The target was the CRISPR-associated endonuclease Cas9 from Eubacteriales.

Target sequence: MSRKKLNQSERKKIFNKTDGHCAYCGTELEFGKMQIDHIVPISRGGEDDEKNMIAACRSCNHYKSTLFLEEFRSEIEKWHQRLMRDSVTYKNAIRYGVVEHKSKEIVFYFETIQ

Starting minibinder sequence: MDLTVDEDVEVTPIEYPDPDVDAYLFTHRGHRFRLLAFEDEDGQWEVVAHYIDDDGREHLADPEDGIYRGYVDDEVIEFTVEYRPRRRRR

Folding the sequences together gives this model.
């Protein structure tokens, strides 16, 4: 849980780290609704300073929650195998080319713009 | 109640730091889960589920259109969530 309240200048710096996009999925963000994620969660020893802060959409922020970055990546990387086993809809979407499995690893947006 | 899990699982609303998030706890087959309901960037309600292990660490449950799968050790715990917010925020 973050204890630090950031002013608008500090929030803008974080917003601009990823050009106004969610650091994880890359979706465009509205500045006023930007979530600030601690890359290393405070509850798990992360520092409450700007270098540990990044912009996220609400979905990614809540999906990642208090997971470490590699835990979050690892969970997402398991989805294709699990969906092929457990979801008739996904299996057929792959079968008929509605979706395509392209990745053998997940790369977050912020990793693509370094 | 704005949210139900399966037909007979008792869920408990809890406080959450973000006032725009509705949070709930429940136990299913001996394992603790937390639900977060919120509006996504498109203004649509989304529900995220986490399994909470005995050390208090969170594990993301796999979501699929109202069905969630928690992968707890060698067990897969599947449950459905229906969420019907009673009011819209403006």
């Amino acid at each position: 849980m973050s204890r630090k309240k950031l002013n608008q200048s500090e929030r803008k710096k974080i917003f601009n780290k990823t050009d106004g996009h969610c650091a994880y999925c890359g979706t465009e963000l509205e500045f006023g609704k930007m979530q600030i994620d601690h890359i290393v969660p405070i509850s798990r020893g992360g520092e409450d300073d700007e270098k540990n802060m990044i912009a996220a959409c609400r979905s990614c922020n809540h999906y990642k929650s208090t997971l470490f970055l590699e835990e979050f990546r690892s969970e997402i990387e398991k989805w294709h195998q699990r969906l092929m086993r457990d979801s008739v809809t996904y299996k057929n979407a792959i079968r008929y080319g509605v979706v395509e499995h392209k990745s053998k690893e997940i790369v977050f947006y912020f990793e693509t713009i370094q | 109640m704005d949210l139900t899990v399966d037909e007979d699982v008792e869920v408990t609303p809890i406080e959450y730091p973000d006032p725009d998030v509705d949070a709930y706890l429940f136990t299913h087959r001996g394992h603790r889960f937390r639900l977060l309901a919120f509006e996504d960037e498109d203004g649509q309600w989304e529900v995220v589920a986490h399994y909470i292990d005995d050390d208090g660490r969170e594990h993301l449950a796999d979501p699929e259109d109202g069905i969630y799968r928690g992968y707890v050790d060698d067990e897969v715990i599947e449950f459905t969530v229906e969420y019907r917010p009673r009011r819209r925020r403006r």

All structures and binding outcomes here were computed, and none was checked by experiment.

The first design carried E58H and R69N, and predicted affinity for the target was sharply reduced. The binder's Glu58 had hydrogen-bonded to target Ser65 and Thr66, and its Arg69 to the backbone of target Asp86. Histidine and the shorter asparagine may have missed those partners, but no reliable pose emerged to show it.

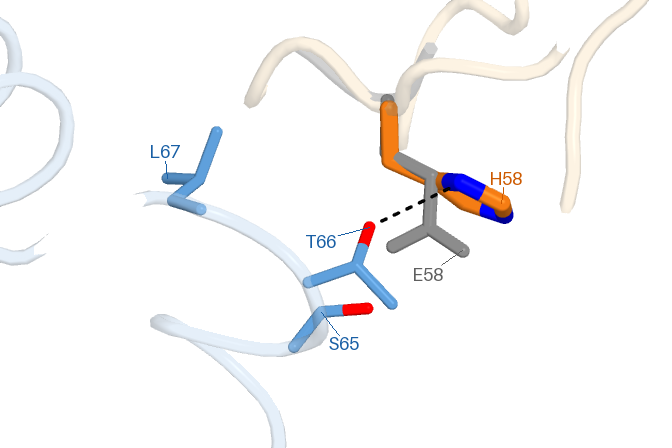
E58H beside target Ser65, Thr66 and Leu67, with the old side chain in gray, the new one in orange and target residues in blue. Each close-up shows one of several predicted models, with close polar atoms joined by dashes; the text counts only contacts that most of the models share.

After D62V and V76W, modelled affinity was far lower. The binder's Asp62 had formed a hydrogen bond with target Trp79 and a salt bridge with Arg82, neither possible for a valine side chain, while binder Val76 had made no lasting contact. The mutant could not be placed confidently, and either mutation could have been responsible.

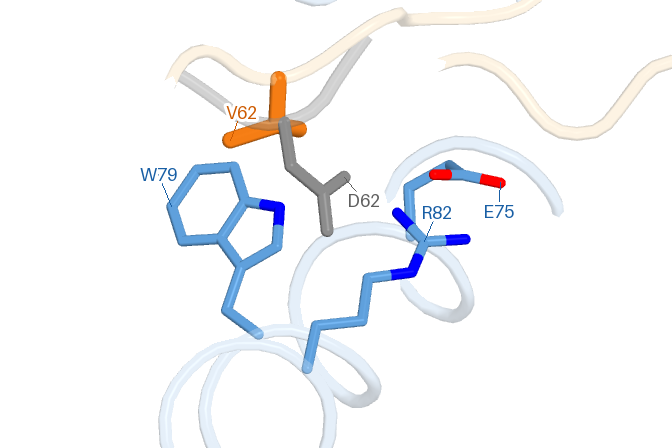
D62V with target Glu75, Trp79 and Arg82.

Swapped into the starting design, Q44L boosted predicted binding, and this became the running best. Neither glutamine nor leucine at this spot on the binder's fourth strand touched the target consistently, so the contacts did not explain the gain.

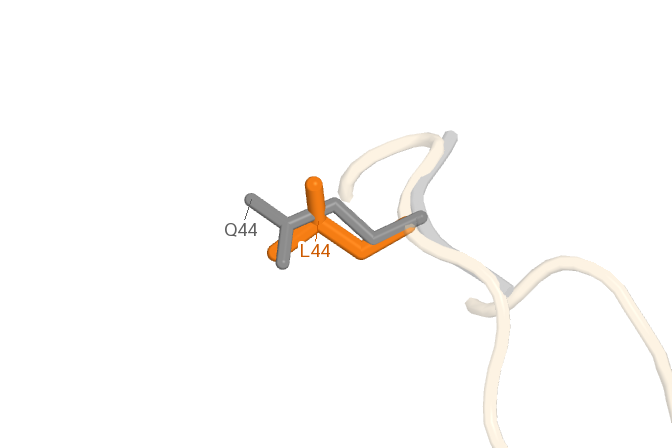
Q44L, with no target residue near enough to draw.

Following V21A and L36F, the complex showed severely impaired binding in the prediction. Binder Leu36 had rested against target His62, with binder Val21 just grazing His62 and Arg58. Shrinking one side chain while enlarging the other may have spoiled the fit around the histidine, though the new pose was too uncertain to tell.

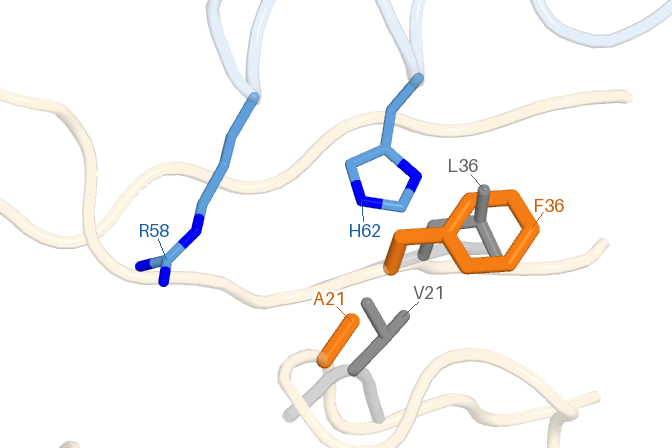
L36F and V21A near target Arg58 and His62.

Computed affinity following L60Y and E64Q turned out much lower. The binder's Leu60 had lain against target Tyr63 and Glu75, and its Glu64 had touched target Leu83 and hydrogen-bonded to Ser87. Glutamine can still make hydrogen bonds, so the bulky tyrosine was a plausible suspect, but there was no dependable pose to inspect.

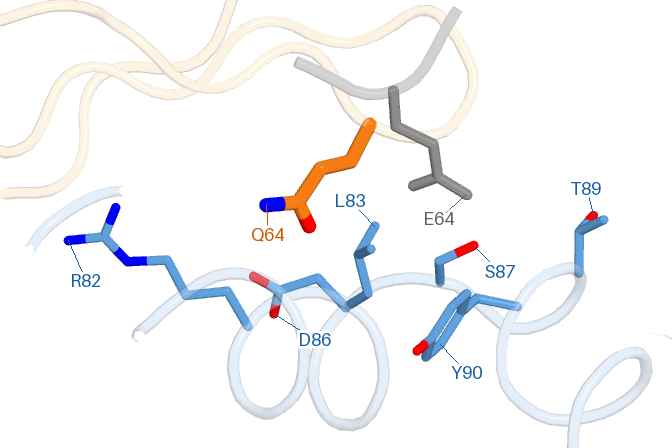
E64Q among target Arg82, Leu83, Asp86 and Ser87.

With the running best as the baseline, H50F and E64H greatly lowered expected affinity. Binder His50 had hydrogen-bonded to the backbone of target Tyr63 and leaned on Tyr63 and Ser65; phenylalanine, with no polar atoms in its ring, kept only the Ser65 contact. Binder His64 still touched target Leu83 but lacked the glutamate's bond to Ser87. The missing hydrogen bonds probably contributed.

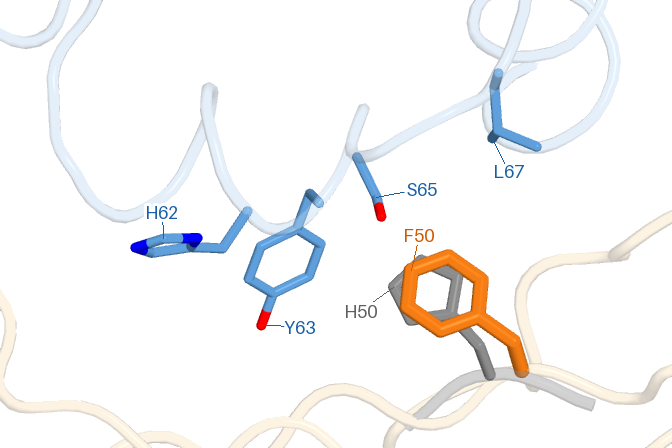
H50F with target His62, Tyr63 and Ser65.

Predicted affinity after D62P was essentially unchanged. Proline stayed against target Trp79 but gave up the aspartate's hydrogen bond and its salt bridge to target Arg82. It also removed a negative charge from beside target Glu75, which may have offset those losses. The running best kept Asp62.

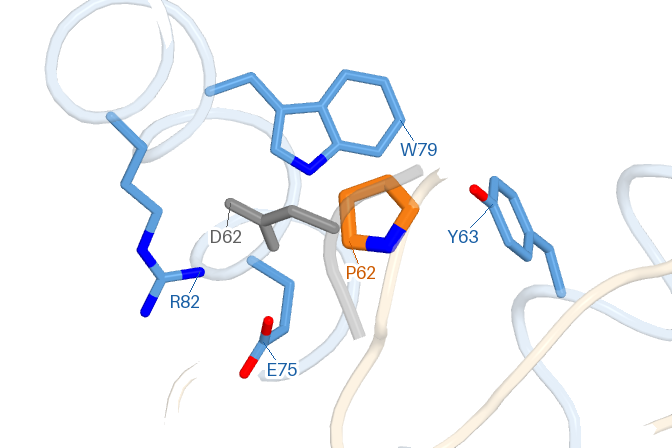
D62P alongside target Tyr63, Glu75, Trp79 and Arg82.

After E39W and L60V, computed affinity was much lower. The backbone hydrogen bond from binder residue 39 to target Arg58 disappeared, although binder Val60 still reached target Tyr63 and Glu75. The binder as a whole shifted, and its Asp18 lost a salt bridge to Arg58, suggesting that the pair had loosened the hold on that arginine.

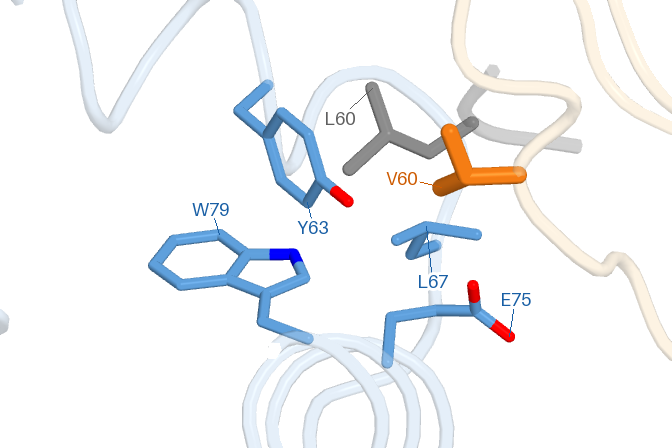
L60V near target Tyr63, Leu67, Glu75 and Trp79.

Introduced into the running best, Y71W impaired modelled binding. The binder's Tyr71, on strand seven, had lain along target Arg82 and hydrogen-bonded to Asp86. Tryptophan kept Arg82 and reached target Arg85, but the added packing apparently did not repay the lost bond.

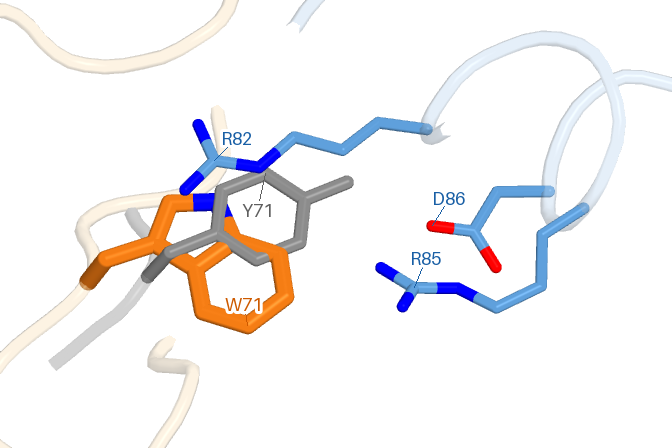
Y71W with target Arg82, Arg85 and Asp86.

Following E10T and D62I, the complex showed about the same predicted binding, and neither mutation was kept. Binder position 10, in a loop, had no steady partner before or after. Binder Ile62 nestled against target Trp79, Arg82 and Leu83, in what looked like an even trade of polar contacts for nonpolar ones.

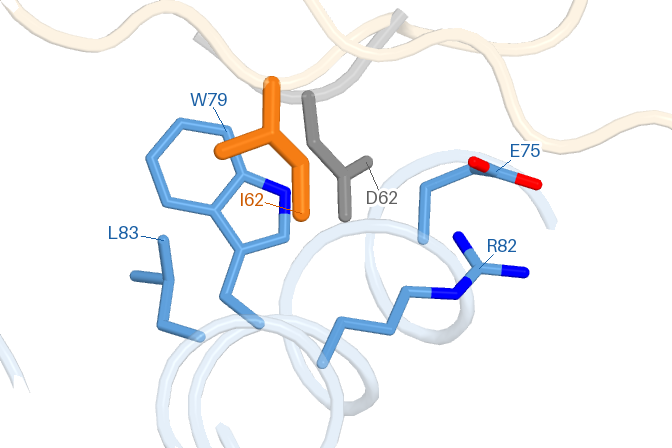
D62I among target Glu75, Trp79, Arg82 and Leu83.

Expected affinity following V48S and R69E turned out far lower. The binder's Val48 had sat against target His62 and Tyr63, and its Arg69 against target Asp86. No trustworthy pose remained. Serine offers those rings less nonpolar surface, and glutamate could repel Asp86, so both mutations may have hurt.

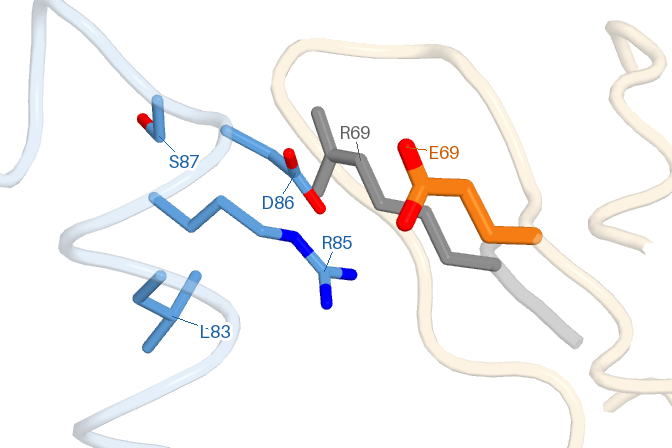
R69E beside target Leu83, Arg85, Asp86 and Ser87.

Relative to the running best, E58L and L60W lowered predicted affinity. Binder Trp60 spread across target Tyr63, Phe72, Glu75, Ile76 and Trp79, well beyond the leucine's reach. But binder Leu58 only brushed target Ser65 and Thr66, where glutamate had made hydrogen bonds, and the binder's Val48 and His50 lost some packing. Broader contact at one position seemingly could not cover the losses elsewhere.

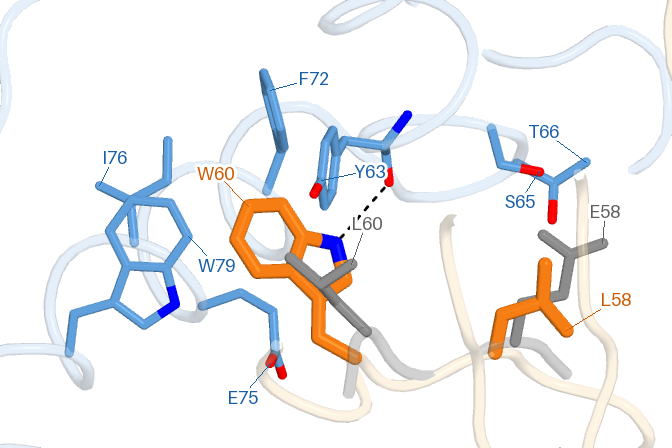
L60W and E58L with target Tyr63, Ser65, Thr66, Phe72 and Trp79.

Modelled affinity after Y71D was reduced. The aspartate formed a salt bridge with target Arg82, replacing the tyrosine's packing there and its hydrogen bond to target Asp86. Together with the tryptophan result, this suggested that the position benefited from having both a ring and a hydroxyl.

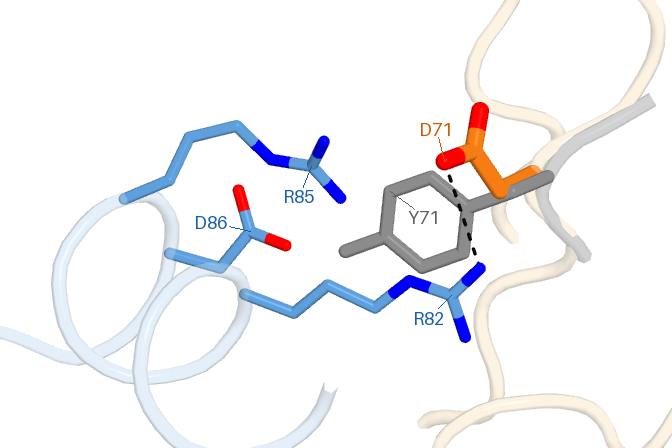
Y71D near target Arg82, Arg85 and Asp86.

After L36A and L60S, computed affinity was far lower. The binder's leucines had covered target His62 and Tyr63, respectively, and the mutant had no convincing bound pose. The small replacements probably left too little nonpolar surface for these neighboring rings.

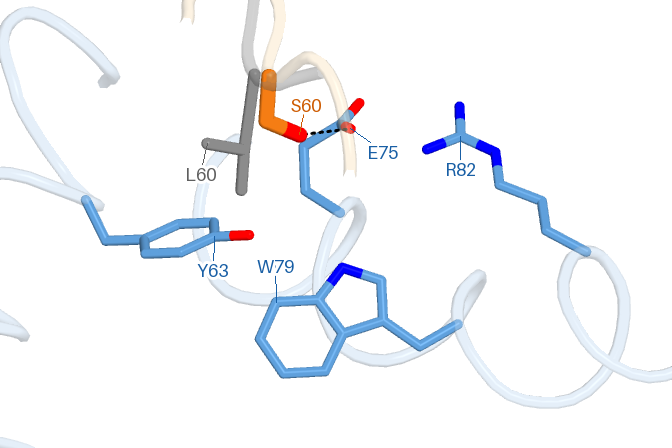
L60S with target Tyr63, Glu75, Trp79 and Arg82.

Swapped into the running best, D62L and E64D boosted predicted binding, and both were carried forward with Q44L. Binder Leu62 settled against target Trp79, Arg82 and Leu83, without the aspartate's like charge near target Glu75. Binder Asp64 preserved the contacts with target Leu83 and Ser87, and binder Leu60 gained target Phe72. Leucine may have suited this patch well, but isoleucine had touched the same residues without a gain, so the credit belonged to the pair.

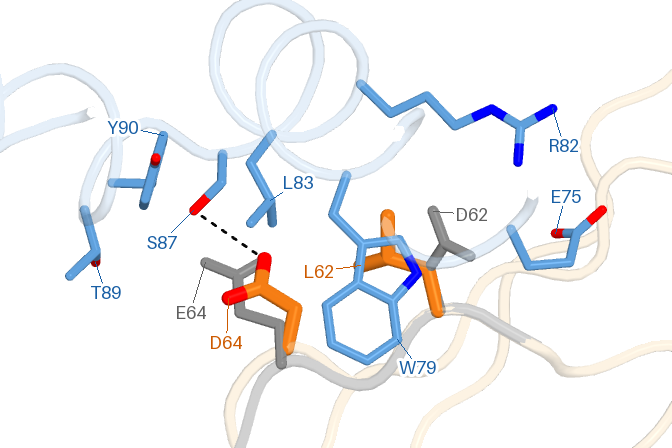
D62L and E64D among target Glu75, Trp79, Arg82, Leu83 and Ser87.

Following L60A and P63N, the modelled complex showed greatly impaired binding. The binder's Leu60 had pressed against target Tyr63, Phe72 and Glu75, and its Pro63 against target Tyr63 and Trp79. Alanine hardly reached the surface and asparagine held no stable contact, probably leaving this aromatic patch poorly covered.

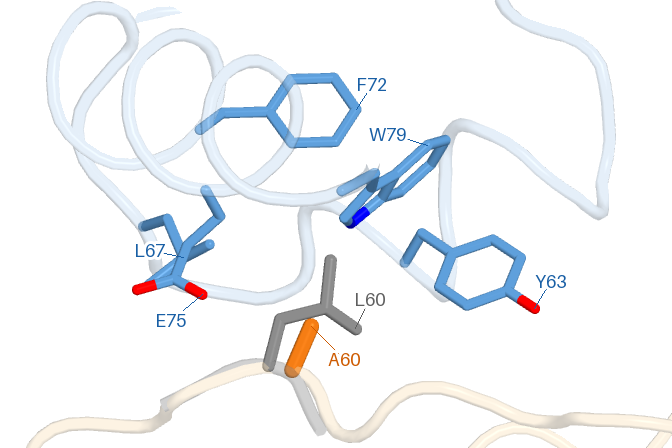
L60A beside target Tyr63, Phe72, Glu75 and Trp79.

Predicted affinity following E41D and V72I turned out higher, and both joined the running best. Like the glutamate before it, the binder's loop residue Asp41 touched target Cys57 and hydrogen-bonded to the backbone of Arg58. Binder position 72 had no regular partner in either form, so the contacts left this improvement unexplained.

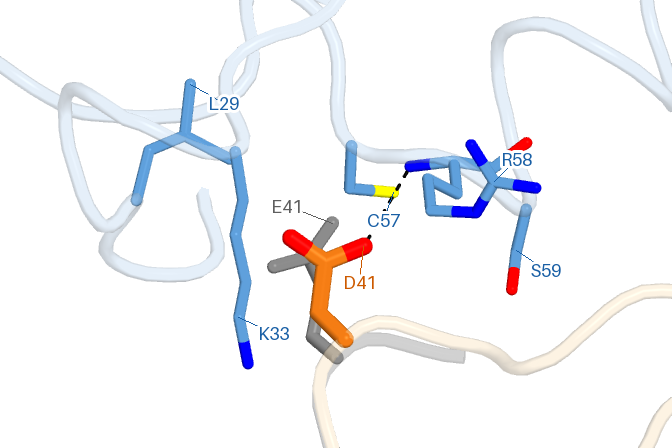
E41D with target Lys33, Cys57, Arg58 and Ser59.

Against that running best, A49V and D65G kept expected affinity near baseline and were not adopted. Neither binder position, 49 on strand four or 65 in a loop, engaged the target steadily before or after. Some packing by the binder's Leu60 and Pro63 disappeared at no clear cost.

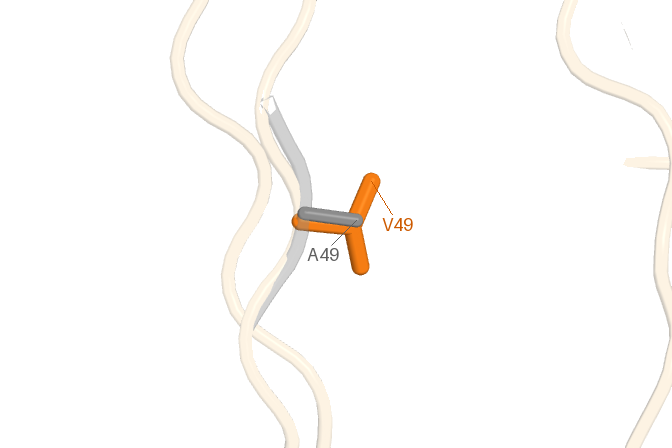
A49V, with no target residue close enough to show.

The best design overall carried E41D, Q44L, D62L, E64D and V72I. It had a confidently modelled interface and was predicted to bind far better than the start.

Final sequence: MDLTVDEDVEVTPIEYPDPDVDAYLFTHRGHRFRLLAFEDDDGLWEVVAHYIDDDGREHLALPDDGIYRGYIDDEVIEFTVEYRPRRRRR

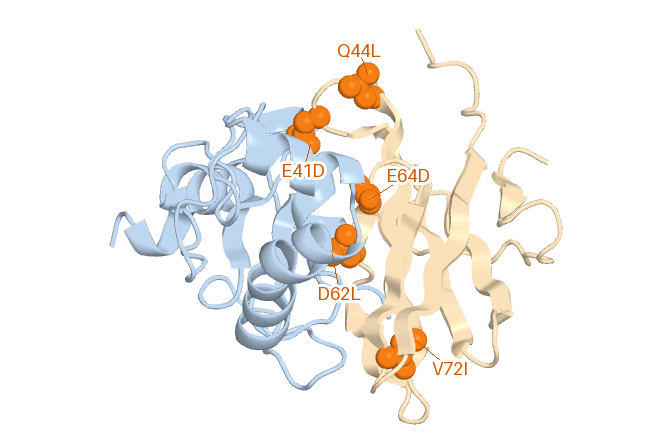
The whole final complex, with the target in pale blue, the binder in pale orange and side chains that differ from the start as orange spheres.

For this target, the predictions favored nonpolar cover over its rings: binder Val21, Leu36, Phe38 and Val48 around target His62, and binder Leu60, Leu62 and Pro63 across target Tyr63, Phe72 and Trp79. Every design that replaced Leu60 fared worse, though each carried a second mutation. Binder position 62 was more forgiving, accepting proline or isoleucine and doing best as leucine alongside Asp64.

Around that core, the favored designs kept their polar partners: binder Asp18 and an acidic residue 41 at target Arg58, binder Glu46 and His50 at target Tyr63, binder Glu58 at target Ser65 and Thr66, an acidic binder residue 64 at target Ser87, and binder Arg69 and Tyr71 at target Asp86. The case for Tyr71 was the cleanest, since it rested on single mutations. The predictions argued against shrinking the core side chains, putting negative charge beside target Asp86, and trading hydrogen bonds for bulk.